The target is the 60S ribosomal protein L23A-like from Eimeriidae.

Target sequence: MAPKDRAVAKGKKGGADKVRKAQAVSKGLKKPNRSSAAKARYSVRFHRPQTLKKQRQPKAPRLSRLWTANPVPALQRNDKYRVLQQPLMTESAIKKIEETNTLVFLCDPRASKRGIREAVKETYGVAAQKINTLIRMDGKKKAYVRLTAEFDALDVANKIGII

Starting minibinder sequence: MTFEELKRRARAAIANPSLSDRRRVNKAVILAIRYLRDAPPDTDYEEVRRFLYEMADRLQDPAQAARLRRMASNIVRQFERRAHQ

Predicted structure:
């Protein structure tokens, strides 16, 4: 018996048919791996593979104050009561009422001039012509709200009781 | 300033022919505020109010006279309340 028939002895065992079977079996074994989608390599350098990027699921927001702009804010920072904190009635503020038709307020340091204008209009029903702001040494913002000519700062101050 | 100085300046403002009644009221009210800020707690607040009502009677525009009376009442009440705290 020629055991080489398993190795390479092809001339004895029905020749062409056995060779075709062996090739078909080999070819069939190679075909079952057809799902391997090997990526072409165009670089000799290793490139870090793409890994799963999980979406962040924090228990608390990174910046809690950003949530005031979202559907469930802990604190509204643009609220008119947060923007306008209190009026000032120092001697210099009274001079501004008399001389320049101007009310003086303490407001939120983060409040913009536009935010102050809207808060004054909503709270007191007056139109501002010009708003100047400064930050005091204590970190609070002082706002000089000049009213339009159709409003009198003294009348407004008296009506709201800040005299 | 003293109450007599308040009266002198307010009368001068009311009598000033170059001012409208609106500005006369504004000057009188500001003078009253300055006086009342520094006034002692035993000040006769009703006398101040009566004086401002007298000034209002001298105005020609009845709307400005009513404005001065309203402001005077409000100012005197607020300063009297603060004095009793």
């Amino acid at each position: 018996m020629a055991p080489k028939d398993r190795a390479v002895a092809k001339g004895k065992k029905g020749g062409a048919d056995k060779v075709r079977k062996a090739q078909a079996v080999s070819k069939g074994l190679k075909k079952p791996n057809r799902s391997s989608a090997a990526k072409a390599r165009y670089s000799v350098r290793f490139h870090r593979p793409q890994t799963l990027k999980k979406q962040r699921q924090p228990k608390a927001p990174r910046l809690s104050r950003l949530w005031t702009a979202n559907p469930v804010p802990a604190l509204q920072r643009n609220d008119k009561y947060r923007v306008l904190q209190q009026p000032l009635m120092t001697e210099s503020a009274i001079k501004k009422i008399e001389e320049t038709n101007t009310l003086v307020f303490l407001c939120d340091p983060r409040a913009s001039k536009r935010g102050i204008r809207e808060a004054v209009k909503e709270t007191y029903g007056v139109a501002a012509q010009k708003i100047n702001t400064l930050i005091r040494m204590d970190g609070k913002k002082k706002a000089y709200v000049r009213l339009t000519a159709e409003f009198d700062a003294l009348d407004v101050a008296n009506k709201i009781g800040i005299i | 300033m003293t109450f007599e100085e308040l009266k002198r300046r307010a009368r001068a403002a009311i009598a000033n022919p170059s001012l409208s009644d609106r500005r006369r009221v504004n000057k009188a009210v500001i003078l009253a505020i300055r006086y009342l800020r520094d006034a002692p707690p035993d000040t006769d607040y009703e006398e101040v109010r009566r004086f401002l009502y007298e000034m209002a009677d001298r105005l020609q525009d009845p709307a400005q006279a009513a404005r001065l009376r309203r402001m005077a009442s409000n100012i005197v009440r607020q300063f009297e309340r603060r004095a009793h705290q």

All structures and effects on binding described here are computed predictions, not laboratory measurements.

## Mutant 1: p.Arg37Gly

The starting design is the first template. Its Arg37, in helix 2, forms a salt bridge with target Glu91 and rests against Ile94. The swap to glycine is predicted to destabilize the complex and is dropped. Gly37 makes no steady contact with the target, so the lost side chain is a likely cause, although glycine may also weaken the helix.

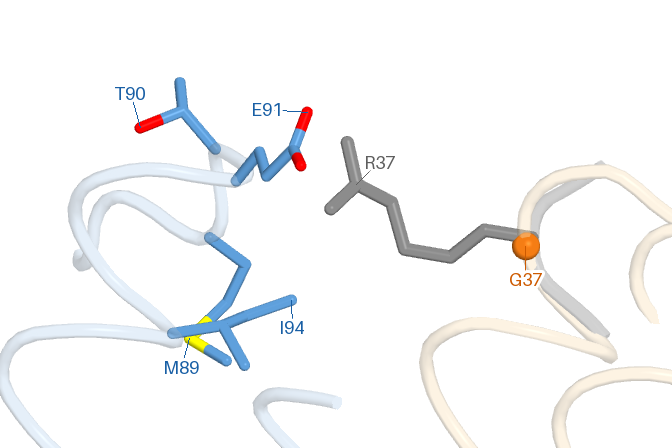
Binder swap p.Arg37Gly, with the old side chain in gray, the new residue in orange and target Met89, Thr90, Glu91 and Ile94 in blue. In every panel, a dashed line is a polar contact in that particular model; the text follows the consensus of the predictions, so the two can differ.

## Mutant 2: p.Asn74Asp

Binder Asn74, in helix 4, hydrogen bonds to target Asn158. With aspartate, predicted binding is improved, and this mutant becomes the template. Asp74 keeps the hydrogen bond and also lies against Asn158, suggesting a closer fit. Elsewhere, binder Phe79 gains contact with target Ile163, while binder Gln78 loses its packing against target Gly161.

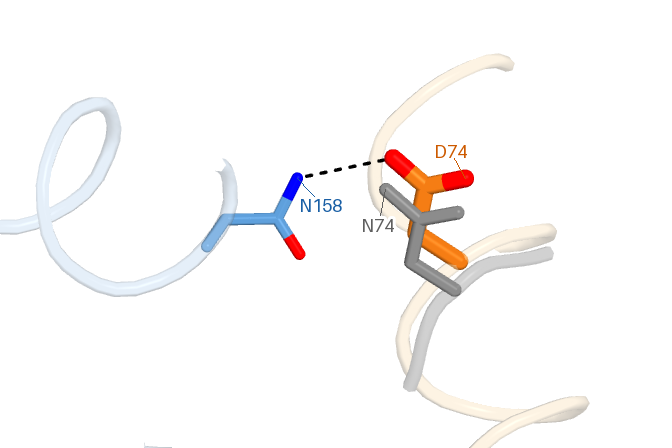
The p.Asn74Asp swap beside target Asn158.

## Mutant 3: p.Arg22Lys

Arg22, in binder helix 2, touches target Asp152 and forms a salt bridge with it. Lysine leaves predicted binding essentially unchanged, and the template stays. Lys22 makes the same contacts, as expected of another long, positively charged side chain.

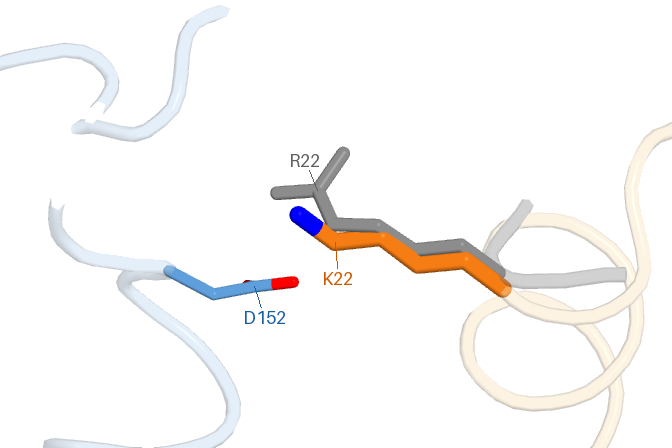
The p.Arg22Lys swap beside target Asp152.

## Mutant 4: p.Asn26Phe

Asn26, in binder helix 2, hydrogen bonds to target Asp152 and sits against Leu154. The phenylalanine mutant ranks far worse and is discarded. It cannot be placed reliably on the target, so its contacts are unknown. The ring cannot supply asparagine's hydrogen bond and may also be too bulky here.

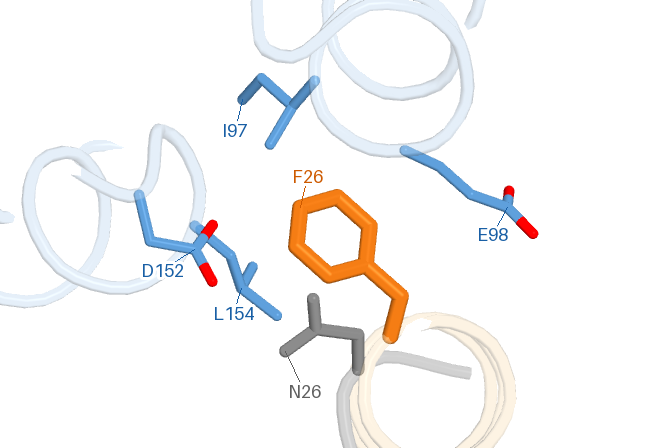
The p.Asn26Phe swap with target Ile97, Glu98, Asp152 and Leu154.

## Mutant 5: p.Arg37Tyr

In the current template, Arg37 hydrogen bonds to the backbone of target Met89, contacts Thr90 and Ile94, and pairs with Glu91. Predicted binding is reduced with tyrosine, so arginine stays. Tyr37 only grazes Met89 and Thr90. Binder Arg34 also loses its salt bridge to Glu91, and binder Phe79 its contact with target Ile163. The rigid, neutral ring seems a poor substitute for arginine's flexible reach.

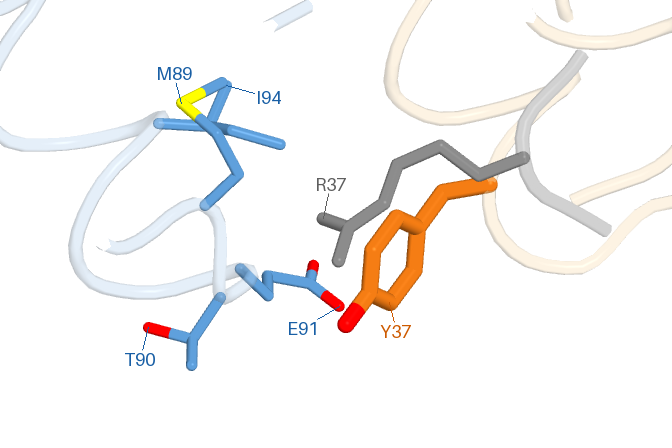
The p.Arg37Tyr swap with target Met89, Thr90, Glu91 and Ile94.

## Mutant 6: p.Arg37His

Histidine replaces the same binder arginine, which spans target Met89, Thr90, Glu91 and Ile94. This mutant ranks worse than the template and is set aside. His37 has no lasting contact with the target, probably because it is shorter than arginine and mostly uncharged.

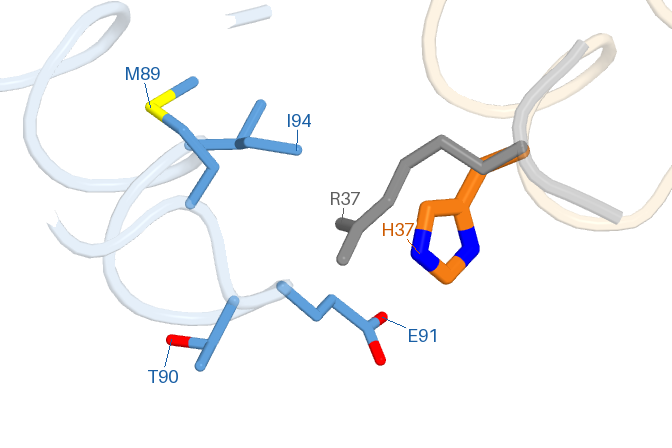
The p.Arg37His swap with target Met89, Thr90, Glu91 and Ile94.

## Mutant 7: p.Asn26Leu

Leucine replaces binder Asn26, the partner of target Asp152 and Leu154. The swap is predicted to destabilize the complex greatly, and the template stands. No reliable binding arrangement emerges. Leucine is close to asparagine in size yet fares like phenylalanine, which points to the lost hydrogen bond more than to bulk.

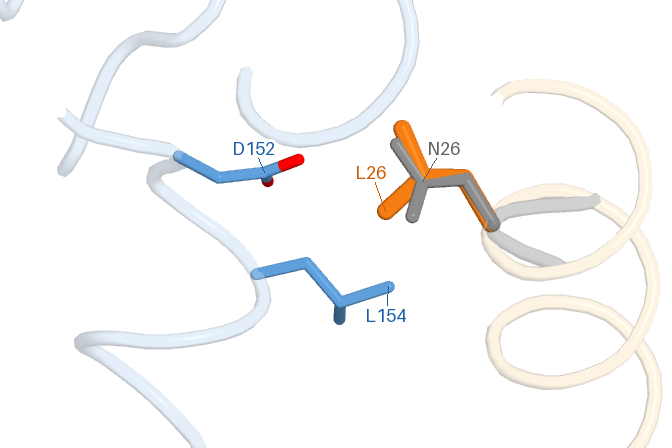
The p.Asn26Leu mutant laid onto the template's pose, with target Asp152 and Leu154.

## Mutant 8: p.Gln78Arg

Gln78, in binder helix 4, only brushes target Asn158, Gly161 and Ile163. Arginine is predicted to stabilize the complex and is carried forward. Arg78 hydrogen bonds to the backbones of Asn158 and Ile163 and to the Asn158 side chain, and lies against Gly161. Its greater length and hydrogen bond donors probably suit the exposed oxygens at the target's C-terminal end, outweighing the lost contact between binder Phe79 and Ile163.

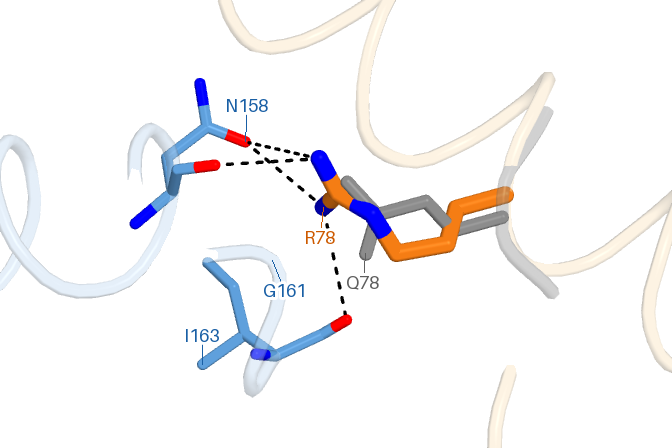
The p.Gln78Arg swap with target Asn158, Gly161 and Ile163.

## Mutant 9: p.Ile30Glu/p.Met71Gln/p.Asp74Arg

Binder Ile30, in helix 2, contacts target Ile94 and Glu98. In binder helix 4, Met71 touches target Leu154, Asp155 and Asn158, and Asp74 hydrogen bonds to that same asparagine. Predicted binding is sharply reduced, and none of the swaps is kept. The mutant has no dependable placement on the target. Glu30 may put a negative charge against Ile94 and Glu98, and Gln71 may cover Leu154 poorly, but no swap can be blamed individually.

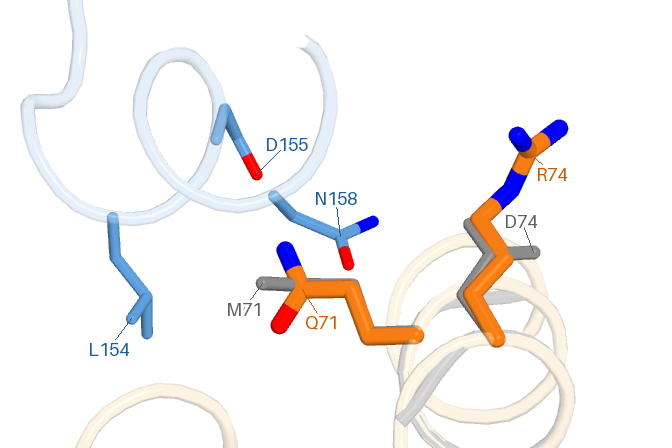
The p.Met71Gln/p.Asp74Arg swaps, with the mutant laid onto the template's pose beside target Leu154, Asp155 and Asn158.

## Mutant 10: p.Arg34Leu/p.Arg37Met/p.Met71Leu

Binder Arg34, in helix 2, forms salt bridges with target Glu91 and Glu98. Binder Arg37 engages target Met89, Glu91 and Ile94, and binder Met71 touches target Leu154, Asp155 and Asn158. The combination ranks better and becomes the template.

Leu34 now nestles against target Glu91, Ile94 and Lys95, Met37 leans on Glu91, and Leu71 retains contact with Leu154 and Asn158. Binder Arg23 gains a salt bridge to Glu98, binder Lys27 touches the same glutamate, and binder Ile30 reaches target Ile97. Nonpolar packing and broader contact along helix 2 may more than repay the lost salt bridges, although the share of each swap is unresolved.

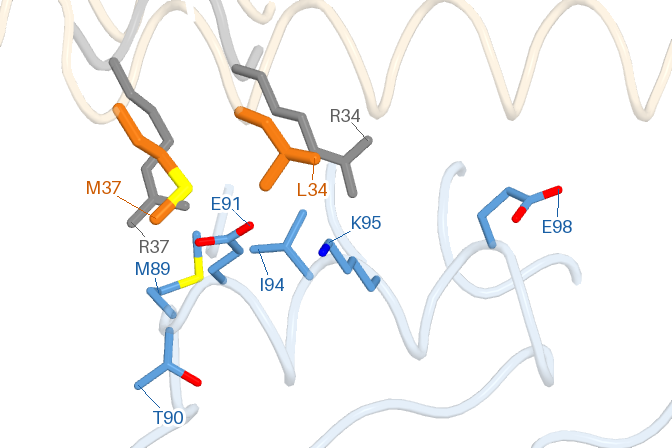
The p.Arg34Leu/p.Arg37Met swaps with target Met89, Thr90, Glu91, Ile94, Lys95 and Glu98.

## Mutant 11: p.Arg67Lys

Arg67, in binder helix 4, forms salt bridges with target Asp152 and Asp155 and rests against the latter. Lysine is predicted to destabilize the complex, so arginine is retained. Lys67 preserves the salt bridges but not the packing, and binder Asn26 loses its hydrogen bond to Asp152. Charge alone appears insufficient, and arginine's broad guanidinium group may help organize this polar cluster.

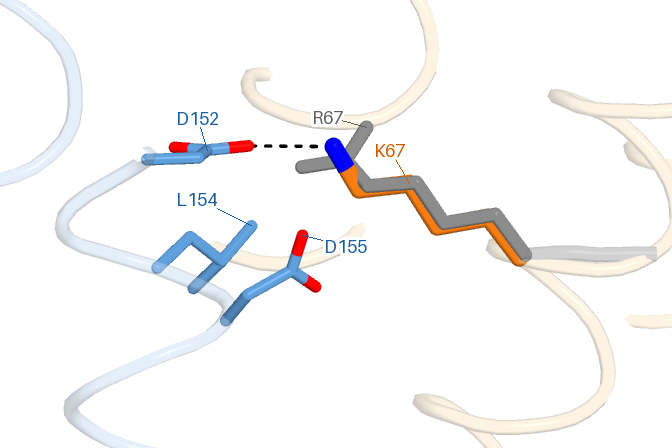
The p.Arg67Lys swap with target Asp152, Leu154 and Asp155.

## Mutant 12: p.Arg82Met

Arg82, in binder helix 4, hydrogen bonds to the backbone of target Ile163. The methionine mutant ranks about the same and is not adopted. Met82 does not engage the target consistently, and binder Ile75 loses contact with Ile163. These interactions seem dispensable, perhaps because binder Arg78 already holds the target's terminus.

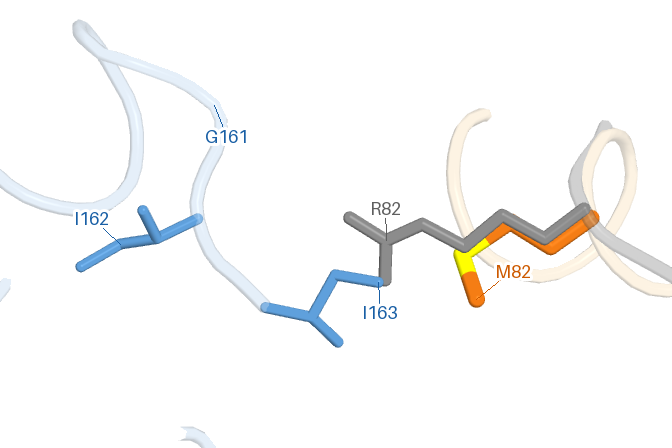
The p.Arg82Met swap with target Gly161, Ile162 and Ile163.

## Mutant 13: p.Met37Glu

The template's Met37 lies against target Glu91. With glutamate, predicted binding is reduced, and methionine stays. Glu37 touches target Ile94 instead, plausibly because its negative charge is repelled by Glu91.

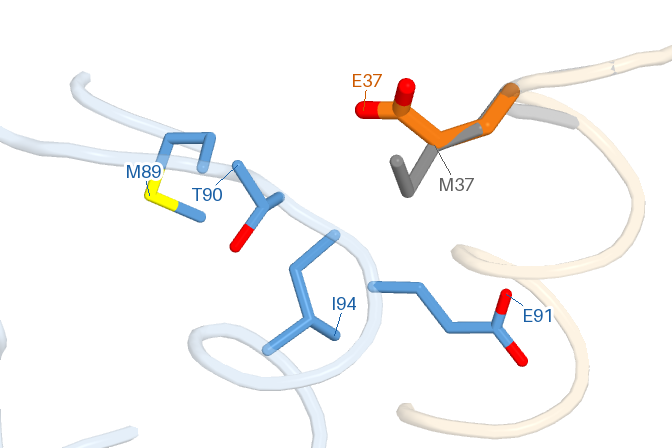
The p.Met37Glu swap with target Met89, Thr90, Glu91 and Ile94.

## Mutant 14: p.Arg22Phe

Phenylalanine replaces binder Arg22, a salt bridge partner of target Asp152. Predicted binding is effectively unchanged, and the template is kept. Phe22 rests against Asp152 without pairing with its charge. Binder Arg23 loses its salt bridge to target Glu98, and binder Arg67 its packing against target Asp155. Together with the lysine mutant, this suggests a tolerant position whose charge matters little.

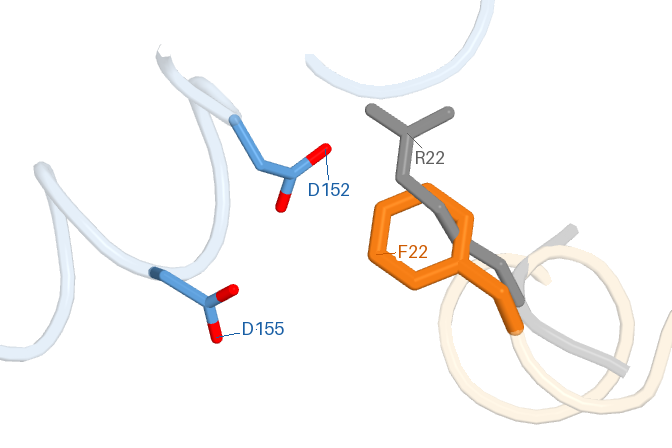
The p.Arg22Phe swap with target Asp152 and Asp155.

## Mutant 15: p.Leu71Ile

Binder Leu71 contacts target Leu154 and Asn158. The isoleucine mutant ranks about level with the template, so leucine remains. Ile71 touches the same residues, implying that either branching pattern fits this surface.

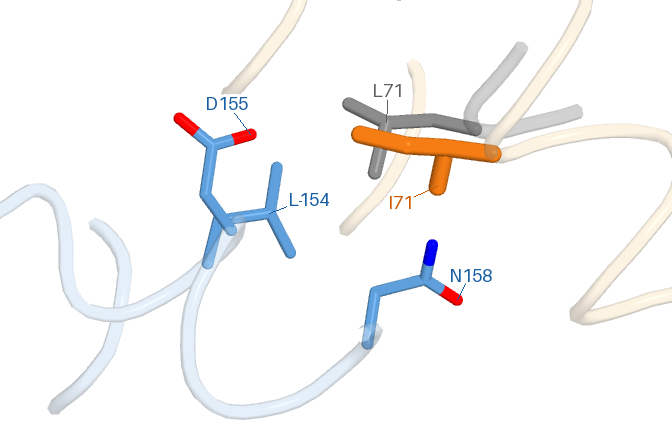
The p.Leu71Ile swap with target Leu154, Asp155 and Asn158.

## Final design and target preferences

The best design is mutant 10, which carries p.Arg34Leu/p.Arg37Met/p.Met71Leu/p.Asn74Asp/p.Gln78Arg relative to the start. It ranks far better than the starting design, and its interface is predicted with confidence.

Final sequence: MTFEELKRRARAAIANPSLSDRRRVNKAVILAILYLMDAPPDTDYEEVRRFLYEMADRLQDPAQAARLRRLASDIVRRFERRAHQ

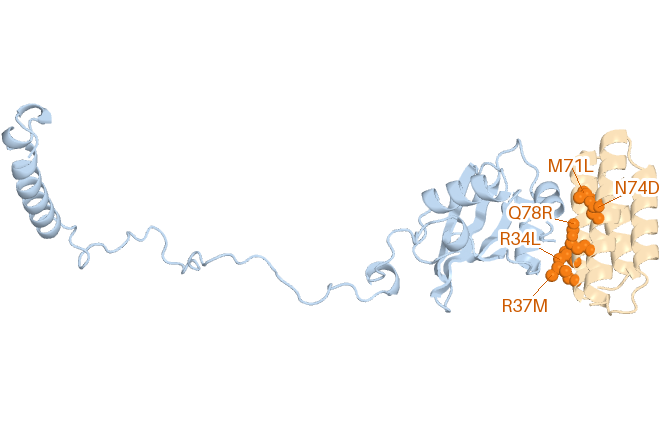
The final complex, with the target in pale blue, the binder in pale orange and side chains that differ from the start as orange spheres.

The predictions favor a binder whose helices 2 and 4 combine nonpolar packing with specific polar contacts. Binder Val29, Ile30, Ile33, Leu34, Leu71 and Ile75 together cover target Ile94, Ile97, Leu154 and Ile163, and position 71 accepts leucine or isoleucine. At the acidic patch formed by target Asp152 and Asp155, the preferred binder residues are a hydrogen-bonding asparagine at 26 and arginine rather than lysine at 67. Near target Asn158 and the C-terminus, they are aspartate at 74 and arginine at 78.

Binder position 37 appears to suit a long, flexible side chain that reaches target Glu91, either arginine or methionine, the latter seen only alongside Leu34 and a swap at 71. Positions 22 and 82 tolerate the loss of their charge. The predictions disfavor glycine, tyrosine, histidine or glutamate at 37 and, most strongly, nonpolar replacements for Asn26 and the combination of Glu30, Gln71 and Arg74.